One glutamate stands out on this face of nuclear transport factor 2, a small protein that helps carry Ran into the nucleus. It is an acid on a strand, with greasy side chains close by, so a binder has to satisfy a charge and cover oily surface at once. The binder here is a nanobody, which reaches its target mainly through three loops.

Target, nuclear transport factor 2 from *Periophthalmus magnuspinnatus*: MFSQKQHQEEAQQVGSQFVRYYYNLFDTDRQQLQNLYTPESLLYWHGEVCRGSTQISSGITNLPFNKIVHVITTDDHQLTPQNYILSMVIGQLQMDSNRPVNFHETFLLKKESQSWMLINQAFRFTS
Starting nanobody: QVQLQESGGGLVQAGDSLRLSCAASGRNFVILGMGWFRQAPGKEREFVAGIRWFSGSTHYADFVKGRFTISRDNVKNTVYLQMNSLKPEDTAVYYCAARAYVISEDGNREVVYWGQGTQVTVSS

Predicted starting complex, target first:
Amino acid sequence: MFSQKQHQEEAQQVGSQFVRYYYNLFDTDRQQLQNLYTPESLLYWHGEVCRGSTQISSGITNLPFNKIVHVITTDDHQLTPQNYILSMVIGQLQMDSNRPVNFHETFLLKKESQSWMLINQAFRFTS
Amino acid sequence: QVQLQESGGGLVQAGDSLRLSCAASGRNFVILGMGWFRQAPGKEREFVAGIRWFSGSTHYADFVKGRFTISRDNVKNTVYLQMNSLKPEDTAVYYCAARAYVISEDGNREVVYWGQGTQVTVSS
Repeated sequence: MFSQKQHQEEAQQVGSQFVRYYYNLFDTDRQQLQNLYTPESLLYWHGEVCRGSTQISSGITNLPFNKIVHVITTDDHQLTPQNYILSMVIGQLQMDSNRPVNFHETFLLKKESQSWMLINQAFRFTS
Repeated sequence: QVQLQESGGGLVQAGDSLRLSCAASGRNFVILGMGWFRQAPGKEREFVAGIRWFSGSTHYADFVKGRFTISRDNVKNTVYLQMNSLKPEDTAVYYCAARAYVISEDGNREVVYWGQGTQVTVSS
């Protein structure tokens, strides 16, 4: 029990740090996001499926905006039975001078060597 | 509002090529996909080709048989249809369609927009 509780608290800390790093990088230098993915990574972007770091990075890089800001409203993080981190984000984003829009995003993180890698991800605009 | 502006239609002879273009303009939207449909006189509107905007994945109707190629310019929100080896049976009004996520104060929603169409006529 204590060991599992400690591991859950560590997962919350890692997940929280990862998603904030992710959005900061997205907002300032989204080309570098490719380094967070693996060849086996999957992204569902508003219903579209991209596989692998190259296709995922291409989709993100080619989004048609000059400026974007993500603001996290709520985030939840948990350790899975496979020792992955499942992170769930609800937030708001603004592209250029458009109206802000709400979004939901889910991340599944796997530790590979010394790094947490983004292996599954789902993004949707919401009301 | 999203507006679609088609161009590139015309009268050509069998075996010729045409390139259709369609640009989406406006504010407060994100294009999710674009494509082309066509409607010949007395027939139902039918799908020709489509492209998913984020991934760039393409889909074609069976009758295309490799003669048409859809492509896009993400930054310009513009879709192209390169039509090669045109046949008289390709004669139709070609419609651009866009699926967009519209951002509005009254609520966000996915909407399908249609262009006014551009005539393609292929003579033998």

Everything below, structures and outcomes alike, is computed; nothing has been measured. Residues are counted straight along each chain.

The glutamate is the target's Glu48. In the starting model, the nanobody's second loop meets it through Arg52, Phe54 and Ser55, and Phe54 also covers Leu43, Trp45, Cys50, Gly59, Ile60 and Leu63. The first and third loops reach the target's Phe125 and Arg99. Each step changes the best design so far, called the reference.

### Step 1: Phe54 and Ile103

What if the second loop's large aromatic becomes a smaller greasy residue? The changes are Phe54 to Ile and, in the third loop, Ile103 to Ala. Phe54 covers the patch just described, and its backbone hydrogen-bonds to Glu48; Ile103 rests on the target's Arg99 and Val101.

The design ranks far worse, and the reference stays. Ile54 loses Leu43, Ile60, Leu63 and the backbone bond, while Ala103 only grazes its old partners. Both new side chains are smaller, which probably leaves greasy surface uncovered.

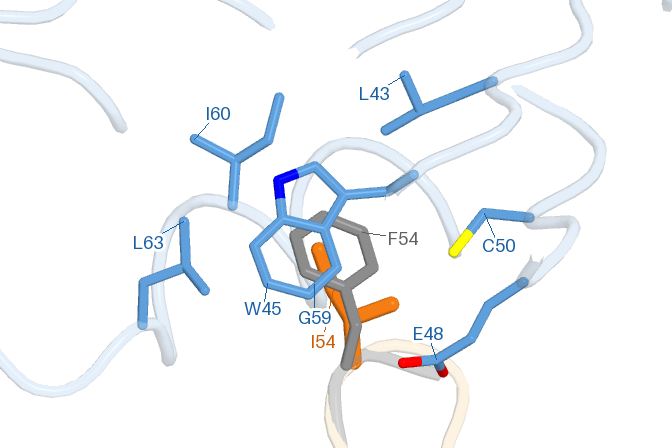
Phe54 to Ile, with the old side chain in gray, the new one in orange and target residues including Trp45, Glu48 and Leu63 in blue. In every panel, a dashed line is a polar contact in that particular model; only those that persist from model to model count as bonds in the text.

### Step 2: Ser55 and Tyr101

Can the loops trade polar groups for a greasy one and a charged one? The changes are Ser55 to Ile and Tyr101 to Arg. Ser55 bonds to Glu48 through both backbone and side chain. Tyr101, in the third loop, touches the target's His46 and Phe125, and its side chain bonds to the backbone of Thr126.

By the model, this version is far less likely to bind, so the reference stands. Neither new residue settles into a dependable position, and the contacts cannot say which change matters more.

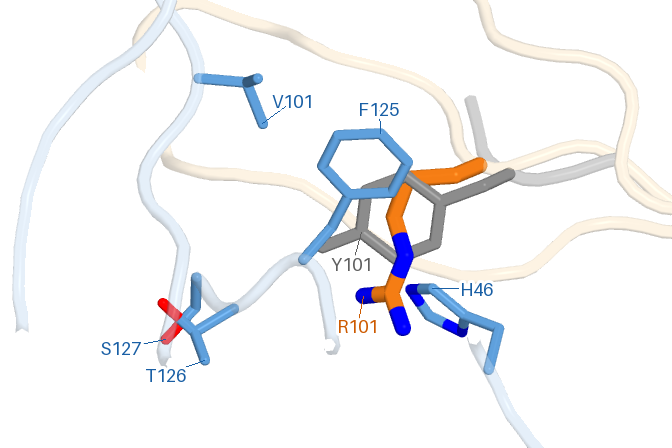
Tyr101 to Arg, near the target's His46, Phe125 and Thr126.

### Step 3: Phe29 and Tyr101

Would a negative charge do better at 101? The changes are Tyr101 to Asp, giving up the contacts just described, and Phe29 to Tyr in the first loop, where Phe29 only brushes the target's Asn98.

It ranks worse, and the reference is kept. Asp101 still touches Phe125 but loses His46 and the bond to Thr126. Glu110 drops its bond to His46, while Asn74 gains one to the backbone of Asn62. A short, charged side chain is probably a poor match for aromatic Phe125.

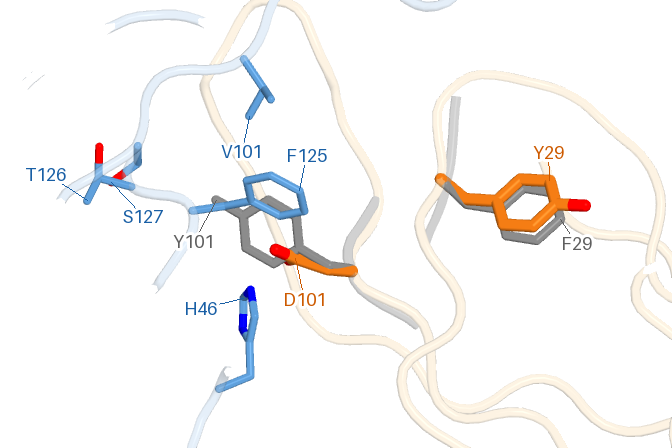
Tyr101 to Asp and Phe29 to Tyr, with the target's His46, Phe125 and Thr126.

### Step 4: Four positions across three loops

How much can change at once? Here Leu32 becomes Tyr, Arg52 Lys, Phe54 Asn and Tyr101 Leu. Leu32 sits on the target's Trp45 and His46, and Arg52 lies against Glu48; Phe54 and Tyr101 hold their starting contacts.

The result ranks far worse, leaving the reference alone. None of the four new residues has a reliable modelled position. Polar Asn54 would suit the greasy patch less well than Phe, a plausible contributor that this mixture cannot isolate.

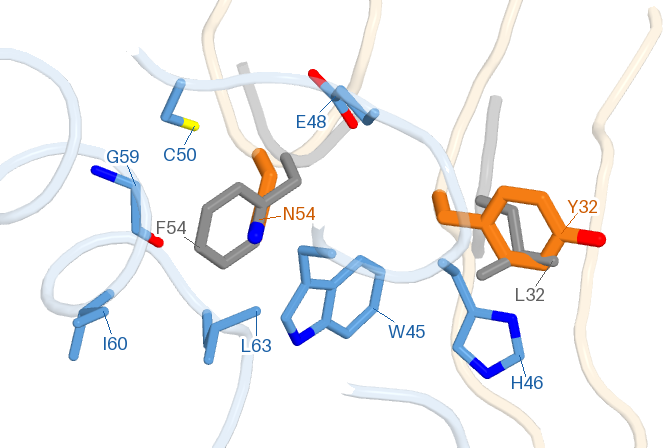
Phe54 to Asn and Leu32 to Tyr, with target residues including Trp45, Glu48 and Ile60.

### Step 5: Val30 and Tyr101

What happens when one loop gains an aromatic ring and another loses a hydroxyl? The changes are Val30 to Tyr and Tyr101 to Phe. Val30 touches only Phe125 on the target; Tyr101 has its bond to Thr126 to lose.

This design is more likely to bind, by the model, and becomes the new reference. Tyr30 now reaches Met95, Asn98, Val101 and Phe125. Phe101 gives up the hydrogen bond and His46 but lies against Val101, Phe125 and Thr126. Asn74 also gains contacts with Asn62 and Pro64. The larger ring at 30 likely helps by covering more surface, though the two changes are not separated.

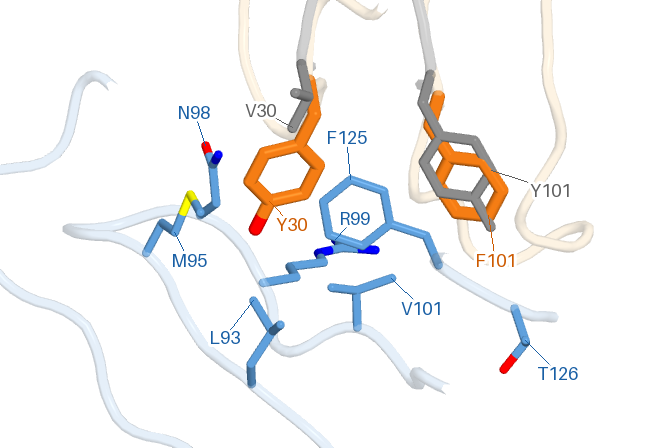
Val30 to Tyr and Tyr101 to Phe, beside the target's Met95, Val101 and Phe125.

### Step 6: Asn28 and Ser55

Could Ser55, which bonds to Glu48 twice, give way to a large ring? The changes are Ser55 to Phe and Asn28 to Asp. Asn28's side chain bonds to the backbone of the target's Arg99.

It ranks better, and both changes carry forward. Phe55 spreads over Leu43, Glu48, Val49, Cys50 and Gly59, and keeps its backbone bond to Glu48. Gly56 and Ser57 now bond to Glu48 too, while Phe54 lets go of Leu43 and Cys50. Asp28 keeps Asn28's contacts. The added greasy area at 55 is a likely reason, but Asp28 may share in it.

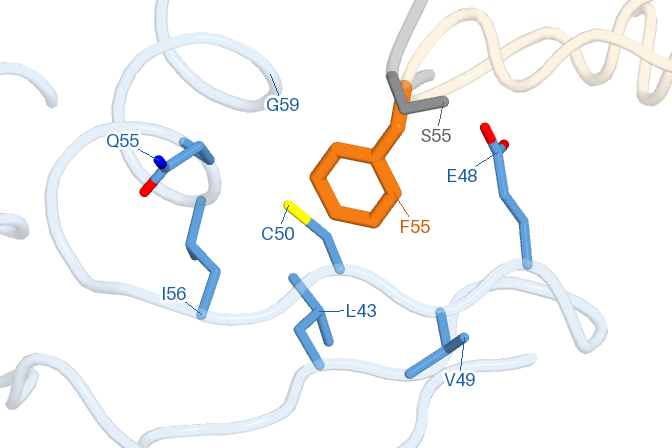
Ser55 to Phe, against the target's Leu43, Glu48, Val49 and Cys50.

### Step 7: Phe55 and Phe101

Does restoring two original residues, now in new surroundings, cost anything? Phe55 returns to Ser, putting its broad contacts at stake, and Phe101 returns to Tyr, from its place by Val101, Phe125 and Thr126.

This version ranks worse; the reference holds. Tyr101 regains His46 and bonds to the backbone of Thr126 and Ser127, and Phe54 recovers Leu43 and Cys50. But Ser55 keeps only its backbone bond, and Gly56 and Ser57 lose theirs. The smaller Ser55 probably covers too little for the new bonds to make up.

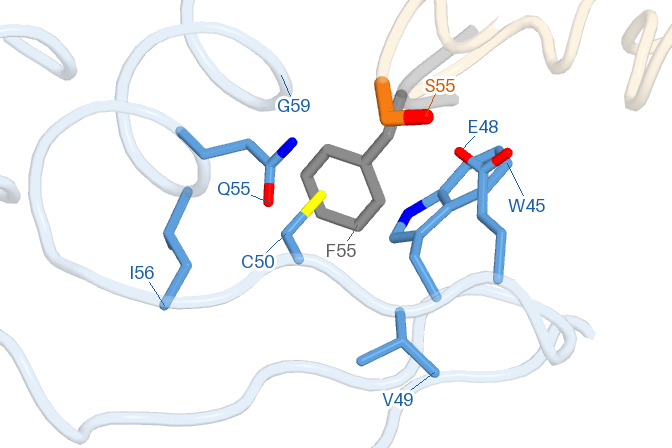
Phe55 to Ser, with the target's Glu48, Val49 and Cys50 among the residues drawn.

### Step 8: Tyr30, Leu32, Phe55 and Gly56

Must the bulky side chains be aromatic? Tyr30 becomes Ala, Leu32 Tyr, Phe55 Leu and Gly56 Ser. Tyr30 and Phe55 hold the contacts gained earlier, Leu32 touches Trp45, His46 and Phe125, and Gly56 offers a backbone bond to Glu48.

By the model, it is far less likely to bind, and the reference is unchanged. No new residue is placed with confidence. Ala30 is much smaller than Tyr, a possible part of the loss, but four changes blur the answer.

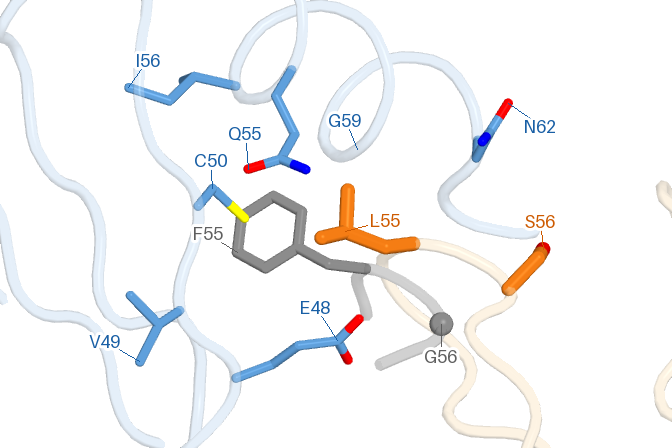
Phe55 to Leu and Gly56 to Ser, near the target's Glu48, Val49 and Cys50.

### Step 9: Tyr30, Ser57, Phe101 and Asn108

What if ring and non-ring residues swap places? Tyr30 becomes Leu, Ser57 Trp, Phe101 His and Asn108 Tyr. Tyr30 and Phe101 both lie against Val101 and Phe125, Ser57 bonds to Glu48, and Asn108's backbone bonds to Ser127.

The design ranks far worse, so the reference remains. The model finds no trustworthy position for any of the four, and the contacts leave the cause open.

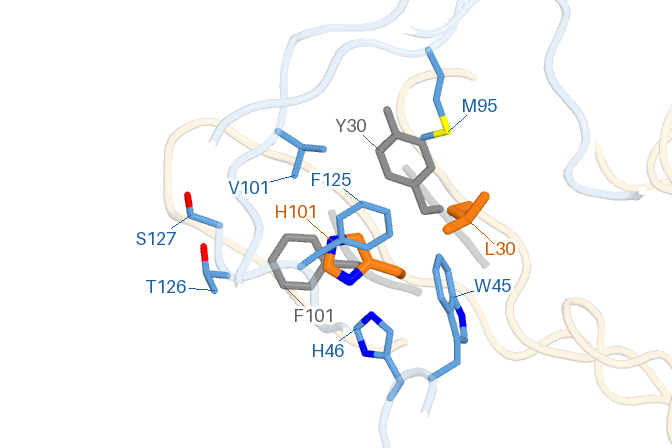
Tyr30 to Leu and Phe101 to His, with the target's Met95, Val101 and Phe125.

### Step 10: Phe29 and Tyr30

Can a small polar residue serve at 30? Tyr30, in contact with Met95, Asn98, Val101 and Phe125, becomes Ser, while Phe29, which just grazes Asn98, becomes Met.

The prediction falls far below the reference, which stays. Ser30 keeps only Phe125, and Met29 has no steady contact. Losing the large ring at 30 is the likelier cause, since Phe29 had little contact to lose.

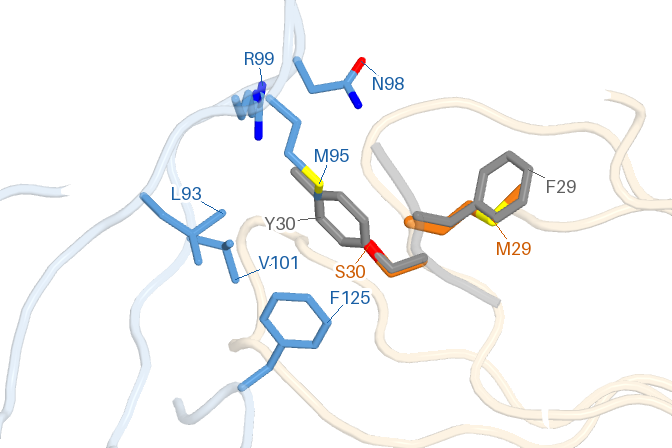
Tyr30 to Ser and Phe29 to Met, beside the target's Met95, Asn98 and Phe125.

### Step 11: Asp28 and Gly56

If rings help in some places, do they help next door? Asp28, whose side chain bonds to the backbone of Arg99, becomes Tyr; Gly56, whose backbone bonds to Glu48, becomes Phe.

It ranks far worse, and the reference stands. Tyr28 merely skims Asn98 and Arg99, and Phe56 skims Asn62. Phe54 and Phe55 also lose their backbone bonds to Glu48. A bulky side chain in place of glycine probably disturbs this stretch of loop.

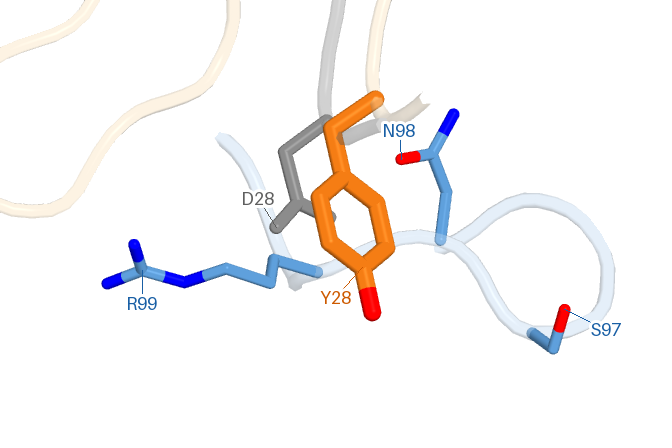
Asp28 to Tyr, near the target's Asn98 and Arg99.

### Step 12: Tyr30 and Ile103

Does Tyr30 need its hydroxyl? Tyr30 becomes Phe, and Ile103, which touches Arg99 and Val101, becomes the slightly smaller Val.

The two designs rank about level, so the reference is retained. Phe30 keeps Met95, Val101 and Phe125 but not Asn98; Val103 keeps both partners. The ring probably matters more than the hydroxyl, unless the two changes offset each other.

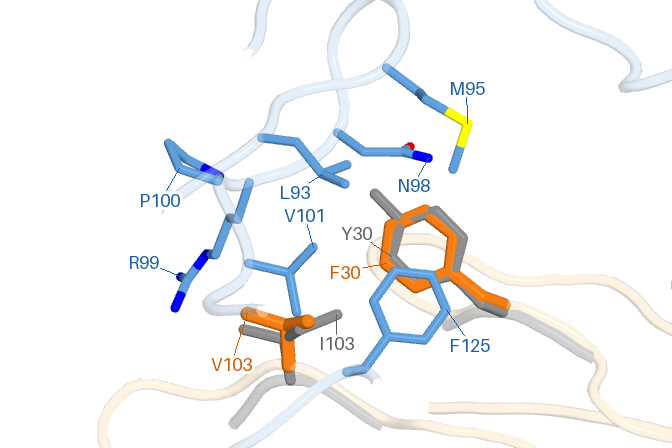
Tyr30 to Phe and Ile103 to Val, with the target's Met95, Arg99 and Val101.

### Step 13: Tyr30 and Phe101

What if both positions from the earlier paired change go back? Tyr30 returns to Val and Phe101 to Tyr, with the contacts around Val101 and Phe125 in play.

By the model, this is far less likely to bind; the reference is kept. Val30 holds Met95 and Phe125 only. Tyr101 bonds to the backbone of Thr126 and Ser127, yet Ser57 loses its side-chain bond to Glu48 and Asn74 loses Pro64. The smaller Val30 likely gives up useful surface.

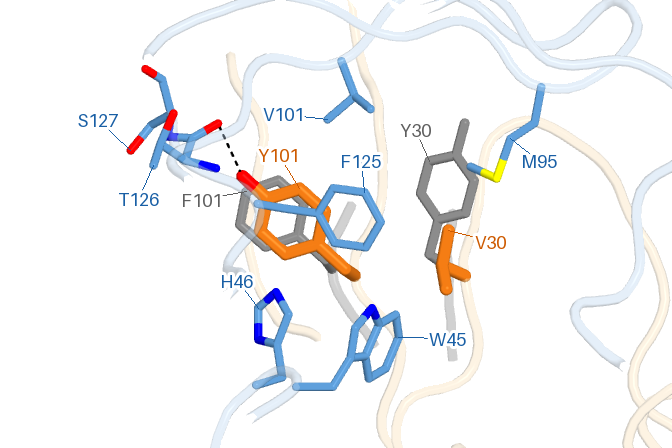
Phe101 to Tyr and Tyr30 to Val, around the target's Val101, Phe125 and Thr126.

### Step 14: Tyr30 and Phe55

And if 101 stays Phe while the other two aromatics go? Tyr30 becomes Val and Phe55 becomes Ser, each giving up a broad set of contacts.

This one ranks worse, without displacing the reference. Val30 again keeps Met95 and Phe125. Ser55 bonds to Glu48 through backbone and side chain, but Gly56 and Ser57 lose backbone bonds there. Less greasy coverage at both positions is the probable reason.

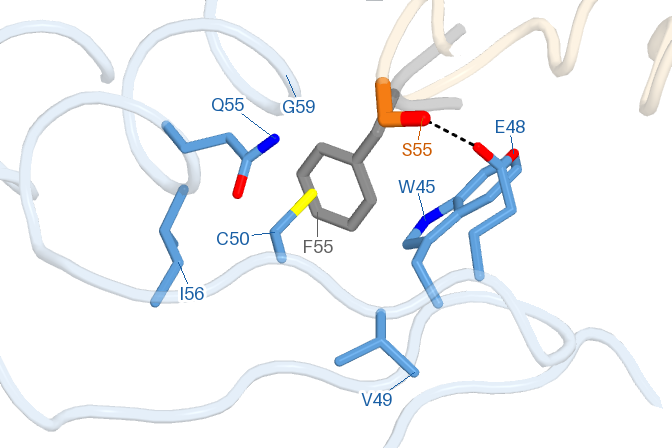
Phe55 to Ser, with the target's Glu48, Val49 and Cys50 among the residues drawn.

### Step 15: Asp28, Tyr30, Ile31 and Phe55

Could Thr at 55 combine some bulk with a hydroxyl? Phe55 becomes Thr, Asp28 Asn, Tyr30 Phe and Ile31 Pro. Ile31 has only a faint contact with Trp45; the others hold their established places.

The outcome ranks far worse, and the reference survives. Thr55 meets only Glu48. Phe30 shifts toward Trp45, Leu63 and Pro64, and Asn28 gains a backbone bond to Asn98. Thr covers less than Phe, which probably hurts, though Pro31 could also matter.

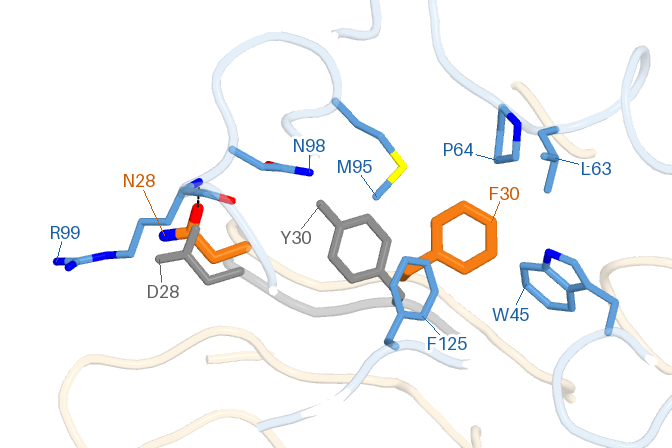
Tyr30 to Phe and Asp28 to Asn, with the target's Leu63, Asn98 and Arg99.

### Step 16: Phe29 and Phe54

Will an acid work at the centre of the second loop? Phe54, now on Trp45, Gly59, Ile60 and Leu63 with a backbone bond to Glu48, becomes Asp. Phe29 becomes Lys.

The design is far less likely to bind, by the model, and the reference stays. Asp54 bonds to Trp45 and touches Leu63 but loses Gly59, Ile60 and the bond to Glu48. Placing a negative charge near Glu48 is probably unfavorable.

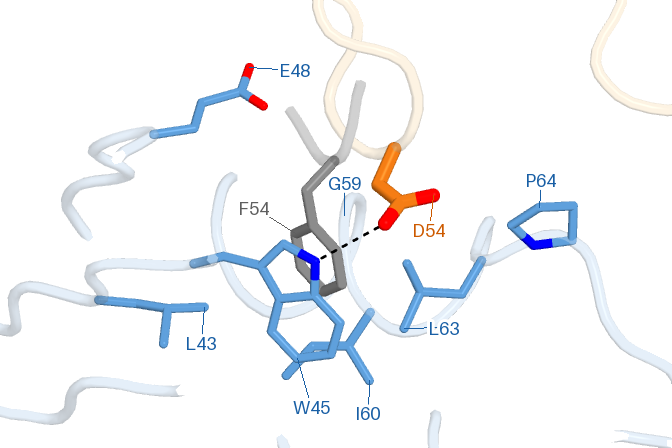
Phe54 to Asp, near the target's Trp45, Glu48 and Leu63.

### Step 17: Leu32, Gly33, Arg52 and Ser104

Is Arg52, a positive charge against Glu48, worth keeping? It becomes Gly, alongside Leu32 to Ile, Gly33 to Ala and Ser104 to Ala. Leu32 touches Trp45, His46 and Phe125; Gly33 has no steady contact, and Ser104 a faint one with Arg99.

It ranks better and becomes the reference. Ile32 keeps Trp45 and His46, Gly52 hardly meets Glu48, and Trp53 gains a backbone bond to it. The contacts do not explain the gain, and no single change can claim it.

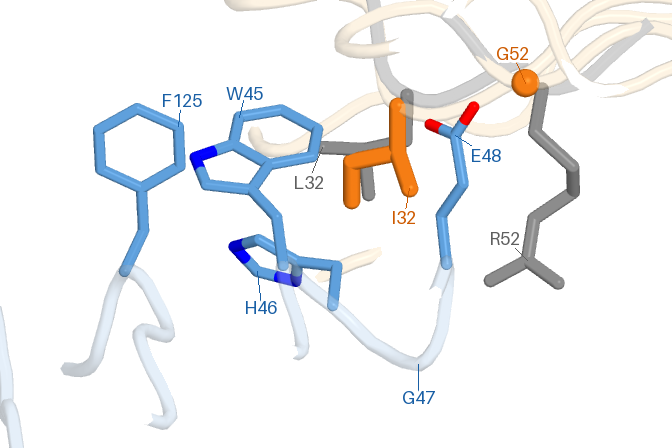
Leu32 to Ile and Arg52 to Gly, with the target's Trp45, His46 and Glu48.

This last reference is the best design overall, and it ranks far better than the start.

Final nanobody: QVQLQESGGGLVQAGDSLRLSCAASGRDFYIIAMGWFRQAPGKEREFVAGIGWFFGSTHYADFVKGRFTISRDNVKNTVYLQMNSLKPEDTAVYYCAARAFVIAEDGNREVVYWGQGTQVTVSS

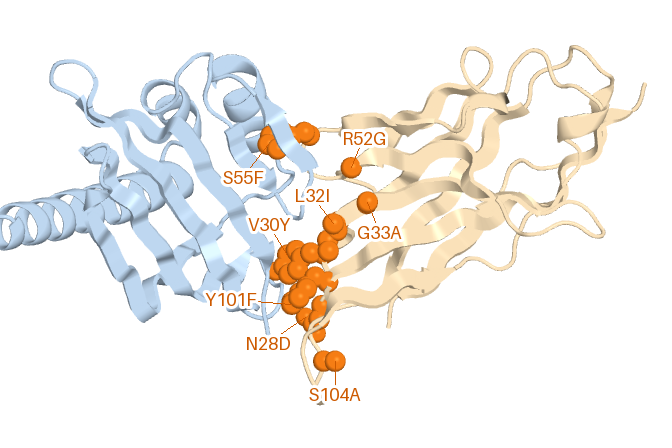
The whole final complex, with the target in pale blue, the nanobody in pale orange and the side chains that differ from the start as orange spheres.

### What this target wants from a binder

The predictions favor aromatic cover on both sides of the site. At 54, Phe suits the patch around Trp45, Ile60 and Leu63; Ile, Asn and Asp all appear in far weaker designs, always with other changes. At 55, Phe is favored over Ser, while Leu and Thr appear only in poor mixtures. At 30, a large ring is favored over Val, Ser, Ala or Leu, and Phe may serve as well as Tyr. At 101, Phe is favored, and charged residues look best avoided.

Glu48 is met largely by the second loop's backbone, from Trp53 to Ser57, so Gly56 is best left small. Arg52 appears dispensable, at least alongside the other last changes. Around the target's Arg99, the final model pairs the nanobody's Asp28 and Glu105 with its positive charge, and Ile103 adds greasy contact. Glu110 similarly meets His46 and Arg124.

The main caution is that changes always came in groups. These are preferences to test one at a time, and only experiment can show whether any of these designs binds.